# Changing an antibody Fv against a cupin type-2 domain-containing protein

The target was a cupin type-2 domain-containing protein: MEKVNADELEYRNTVSGPKYLFRGPRIDWGLIRFLPGETLGAHKHNQVEETFYFTSGTGLFVADGLEYDIAPGDAFRLEPGEVHDVVNNGDEPLDAVFIKHVYRPDDKVSVEP

The starting Fv, with VH and VL each numbered sequentially: VH: EVQLVESGGGLVQPGGSLRLSCAASGFTFKYLWMHWVRQAPGKGLEWVASIFPIDDRTYYADSVKGRFTISADTSKNTAYLQMNSLRAEDTAVYYCARGSDAVGFLGAMAYWGQGTLVTVSS VL: DIQMTQSPSSLSASVGDRVTITCRASQSINVVVAWYQQKPGKAPKLLIYSDDMLQSGVPSRFSGSRSGTDFTLTISSLQPEDFATYYCQQIDYGEEIIRTFGQGTKVEIK

Every structure here was predicted, and every effect on binding was computed from those structures rather than measured.

## VH L to P at position 106

Let's begin in CDR-H3, with L to P at position 106. In the starting design, our parent, this leucine rested against the target's L35 and E38.

Computed binding went down, and the model could not settle on a complex. Proline probably could not replace leucine's hydrophobic reach, and it may also have bent the loop. We kept the parent.

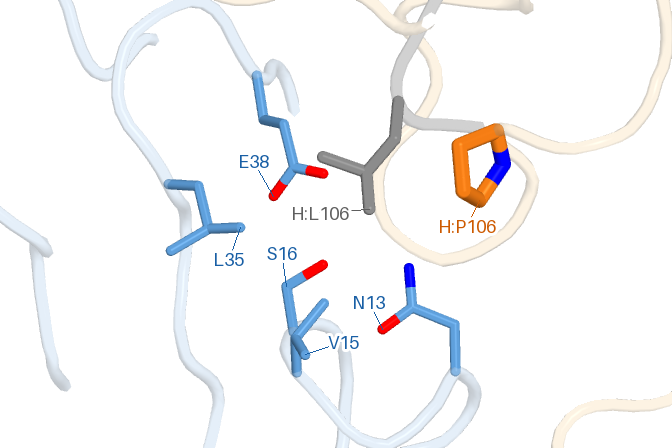
VH L to P at position 106 is shown near target L35 and E38, with the old side chain gray, the new one orange and the target's residues blue. The close-ups each come from a single predicted structure, whose polar contacts are dashed; the description keeps to bonds found in a majority of the models.

## VH G to A at position 26 and F to P at position 52

This candidate combined G to A at position 26 with F to P at position 52. VH G26 only grazed target E112, while VH F52, in CDR-H2, lay against target G37, T39 and V87.

The pair was predicted to bind far worse and had no reliable placement. Losing the aromatic ring seemed the likelier cause, though this candidate could not separate the changes. Neither was kept.

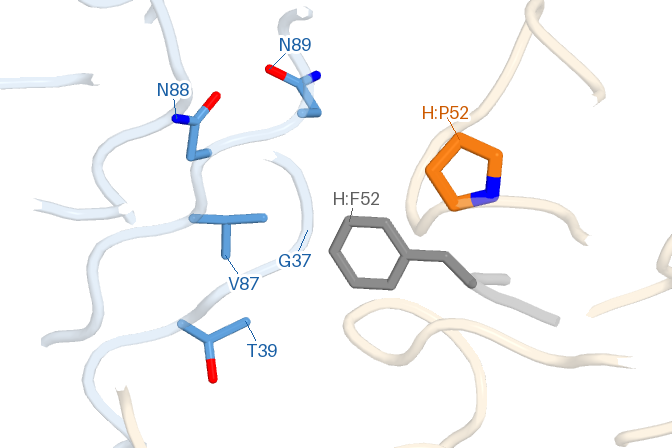
VH F to P at position 52 is shown with target G37, T39 and V87.

## VH G to S at position 26 and G to K at position 104, VL S to F at position 50

Here VH took G to S at position 26 and G to K at position 104, and VL took S to F at position 50. VH G26 sat at the fringe by target E112, and the backbone of VH G104 hydrogen-bonded to target N13 and E38. VL S50 touched and hydrogen-bonded to that same N13.

By the model, this candidate was much less likely to bind, and its position on the target was uncertain. Large side chains may have crowded the space around N13, but no single change could be blamed. The parent stayed.

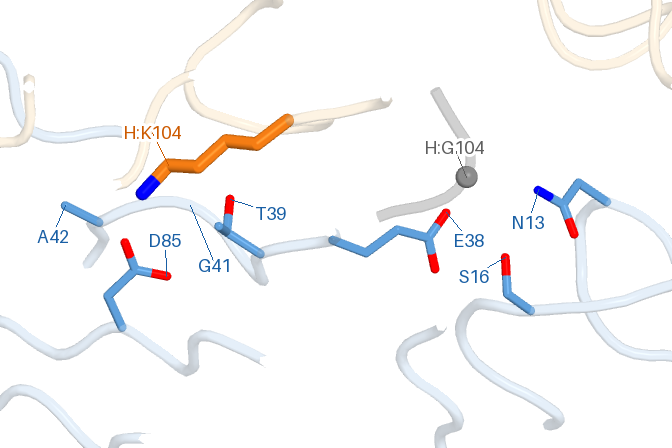
VH G to K at position 104, laid onto the parent's pose, is shown with target N13, S16 and E38.

## VH F to S at position 52

Now consider F to S at position 52, on its own. Remember that this ring covered target G37, T39 and V87.

Computed binding fell sharply, leaving no dependable complex. This time the loss belonged to one change. A small polar serine presumably could not cover the surface that the broad ring had buried, so F52 remained.

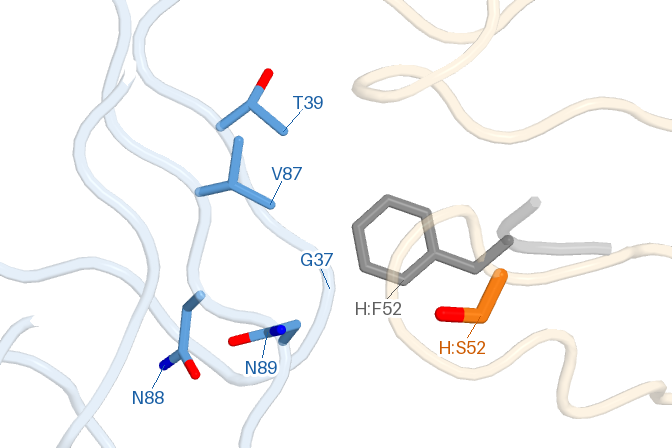
VH F to S at position 52, laid onto the parent's pose, is shown with target G37, T39 and V87.

## VH D to P at position 101

Back in CDR-H3, the change was D to P at position 101. The aspartate's backbone had hydrogen-bonded to the backbone of target G41.

The change was predicted to improve binding. Proline leaned against G41 without that bond, and VH V103 gained contact with target S16. Shedding a negative charge near an acidic part of the target may have helped, as may a reshaped loop. This candidate became the parent.

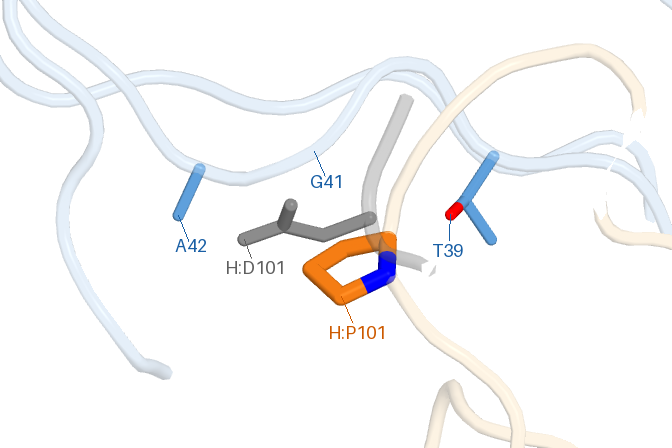
VH D to P at position 101 is shown beside target T39, G41 and A42.

## VH F to A at position 52 and P to V at position 101, VL S to Y at position 50

This candidate carried F to A at position 52 and P to V at position 101 in VH, plus S to Y at position 50 in VL. In the parent, VH F52 met target G37, V87 and N89, VH P101 met G41, and VL S50 just brushed N13.

It was predicted to bind much worse, with no trustworthy pose. Given what serine had done at VH 52, removing the ring could have been enough, so we learned little about the other changes. All were dropped.

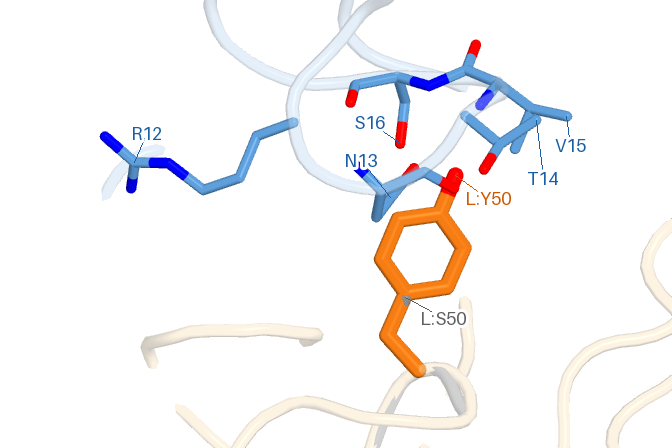
VL S to Y at position 50, laid onto the parent's pose, is shown with target R12, N13 and V15.

## VH P to R at position 101

What about P to R at position 101? The proline's contact was with target G41.

Computed binding stayed about level. Yet arginine reached target E112 and P113, forming a salt bridge with the first and a hydrogen bond to the backbone of the second. Its own backbone bonded to target T39, and VH V2 picked up P113.

Perhaps these gains only repaid the cost of ordering a long, flexible side chain. That such different residues both served fitted the idea that losing aspartate was what mattered. The parent kept its proline.

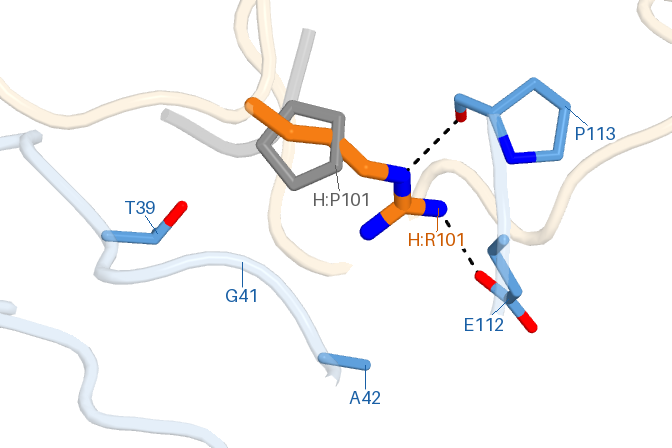
VH P to R at position 101 is shown with target T39, G41, E112 and P113.

## VH T to W at position 28

In CDR-H1 came T to W at position 28, where threonine had made glancing contact with target P113.

The candidate was predicted to bind about as well as the parent. Tryptophan settled against P113, while VH D55 and R57 gained contact with target N89 and P36, respectively. However, VH R57 lost its salt bridge to target D91, and VH P101 left G41. Gains and losses may have cancelled, and the change was not kept.

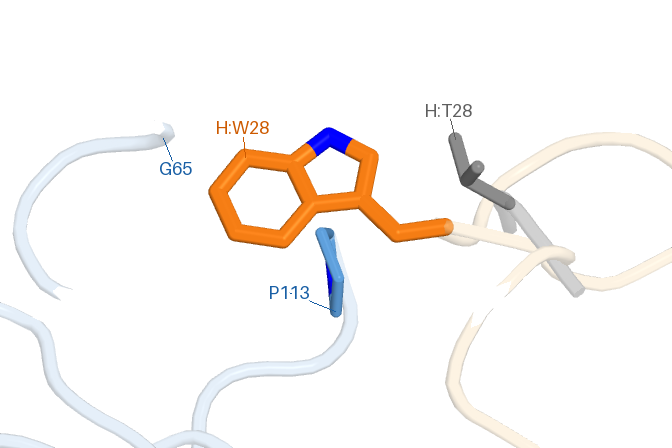
VH T to W at position 28 is shown with target G65 and P113.

## VH Y to M at position 111

At the base of CDR-H3 we had Y to M at position 111. The tyrosine had only skimmed target E112.

The model found binding about as likely as before. Methionine made no lasting contact, and VH P101 again slipped off target G41. This position apparently contributed little, and the parent stood.

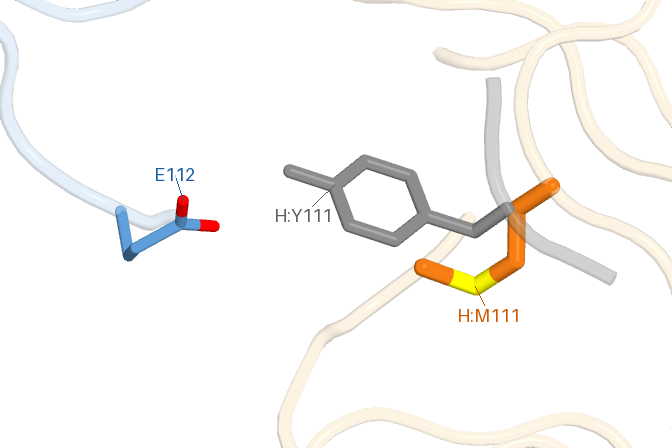
VH Y to M at position 111 is shown near target E112.

## VH I to L at position 54 and R to K at position 57, VL S to G at position 50

Here the changes were I to L at position 54 and R to K at position 57 in VH, with S to G at position 50 in VL. VH I54 rested on target L60. VH R57 hydrogen-bonded to the backbone of target N89 and G90 and formed a salt bridge with D91. VL S50 lightly touched target N13.

Together they were predicted to impair binding severely, and no convincing complex emerged. Lysine keeps the charge but lacks arginine's spread of hydrogen-bond donors, leucine branches differently, and glycine loosens a backbone. Any of these might have mattered, and none of the changes went forward.

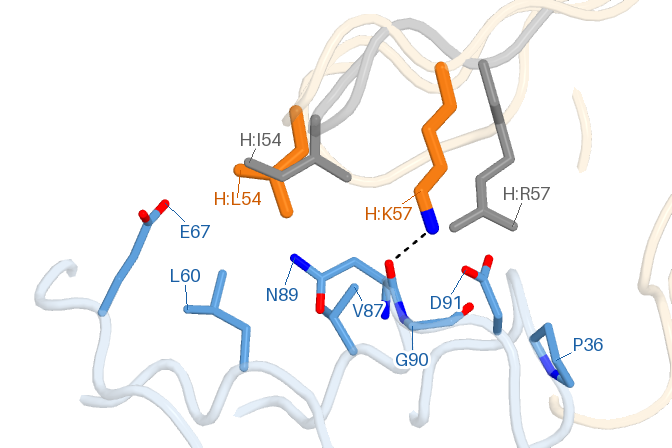
VH R to K at position 57 and I to L at position 54 are shown with target L60, N89, G90 and D91.

## VH D to N at position 55

Staying in CDR-H2, take D to N at position 55. The aspartate had been in marginal contact with target N89.

Computed binding went up. Asparagine hydrogen-bonded to the backbone of N89, while VH R57 gave up its own bond there. VH V2 and L32 also gained contact with target E112 and P113, respectively. An amide can donate a hydrogen bond where a carboxylate cannot, and removing a charge near target D91 may have helped too. This became the parent.

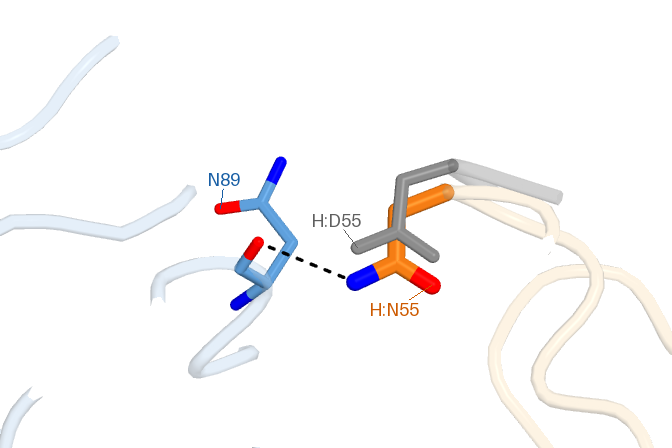
VH D to N at position 55 is shown beside target N89.

## VH Y to D at position 31

Then came Y to D at position 31, in CDR-H1. The tyrosine lay across target V62, E67 and V87 and hydrogen-bonded to E67.

By the model, the candidate was far less likely to bind, and it could not be placed reliably. Aspartate probably left the valines uncovered while setting a negative charge beside E67. We kept Y31.

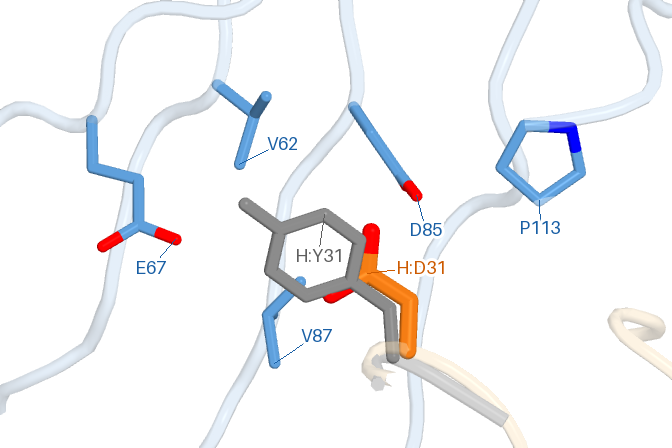
VH Y to D at position 31, laid onto the parent's pose, is shown with target V62, E67, D85 and V87.

## VH A to G at position 102 and A to S at position 108

This candidate paired A to G at position 102 with A to S at position 108. VH A102 just reached target T39 and L40, and VH A108 had no consistent contact.

It was predicted to bind better. The glycine's backbone hydrogen-bonded to target T39, including its backbone, while the serine stayed off the target. VH V103 gained target E38, although VH V2, F52 and P101 lost contact with E112, T39 and G41, respectively. Glycine may have let the loop approach T39 more closely, but serine could have shaped the loop indirectly. Both changes entered the parent.

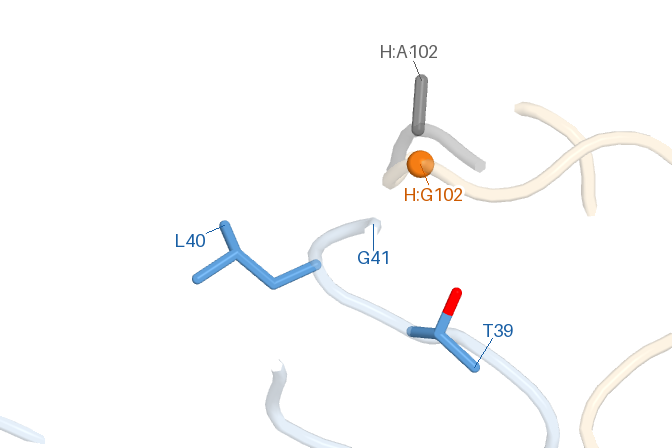
VH A to G at position 102 is shown with target T39, L40 and G41.

## VH V to S at position 103, VL I to G at position 97 and I to W at position 98

Now VH took V to S at position 103, and VL took I to G at position 97 and I to W at position 98. VH V103 touched target G17, F34 and E38 and shared a backbone hydrogen bond with T39. In CDR-L3, VL I97 grazed target P36, and VL I98 made no regular contact.

Computed binding rose. Serine hydrogen-bonded to target N13 through both backbone and side chain, and it touched S16. Neither new VL residue held a contact. Elsewhere, VH R57 gained a bond to the backbone of target G90, and VH L106 lost G37. A small polar residue plausibly suited this polar loop, though the VL changes might have contributed indirectly. All three were kept.

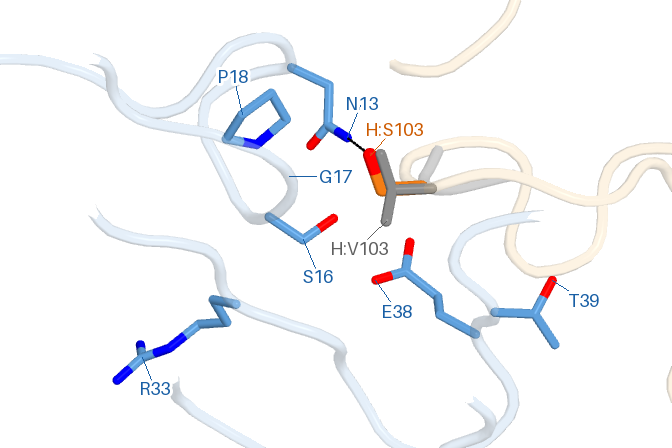
VH V to S at position 103 is shown with target N13, S16, G17, E38 and T39.

## The resulting design and what the target wants

That candidate was the best overall. It was predicted to bind far better than the start, with a confidently modelled interface. It carried VH N55, P101, G102, S103 and S108, along with VL G97 and W98.

Its sequence was: VH: EVQLVESGGGLVQPGGSLRLSCAASGFTFKYLWMHWVRQAPGKGLEWVASIFPINDRTYYADSVKGRFTISADTSKNTAYLQMNSLRAEDTAVYYCARGSPGSGFLGSMAYWGQGTLVTVSS VL: DIQMTQSPSSLSASVGDRVTITCRASQSINVVVAWYQQKPGKAPKLLIYSDDMLQSGVPSRFSGSRSGTDFTLTISSLQPEDFATYYCQQIDYGEEGWRTFGQGTKVEIK

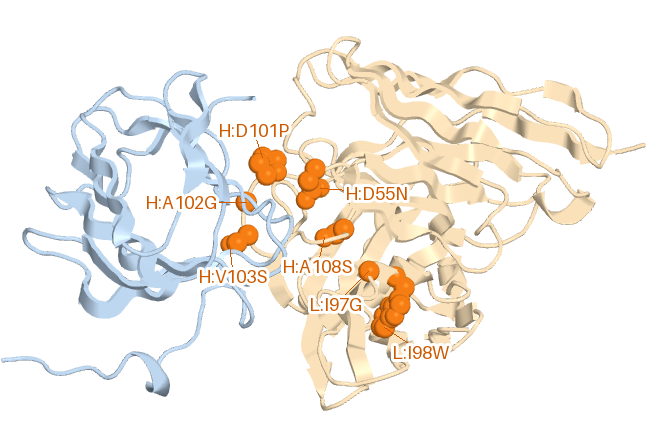
The whole final complex is shown with the target pale blue, the binder pale orange and the side chains that differ from the start as orange spheres.

So what should you take away? The predictions favored aromatic rings at VH 31 and 52, covering target V62, V87 and G37, and leucine at VH 106 against L35 and E38. VH W33, VH I54 and VL Y93 added cover over target G37, L60 and V15, though none was tested alone.

Around those contacts, the favored design had VH K30 facing target E67, VH R57 facing D91, and a neutral amide at VH 55 for the backbone of N89. In CDR-H3, small residues at 102 to 104 hydrogen-bonded to target T39, N13 and E38, with VL S50 and M53 also meeting N13. Those preferences were less certain where changes came in groups.

The predictions argued against stripping the ring from VH 31 or 52, putting proline at VH 106, or placing aspartate at VH 31, 55 or 101. Extra contacts with the target's terminal E112 and P113 brought no clear computed gain on their own.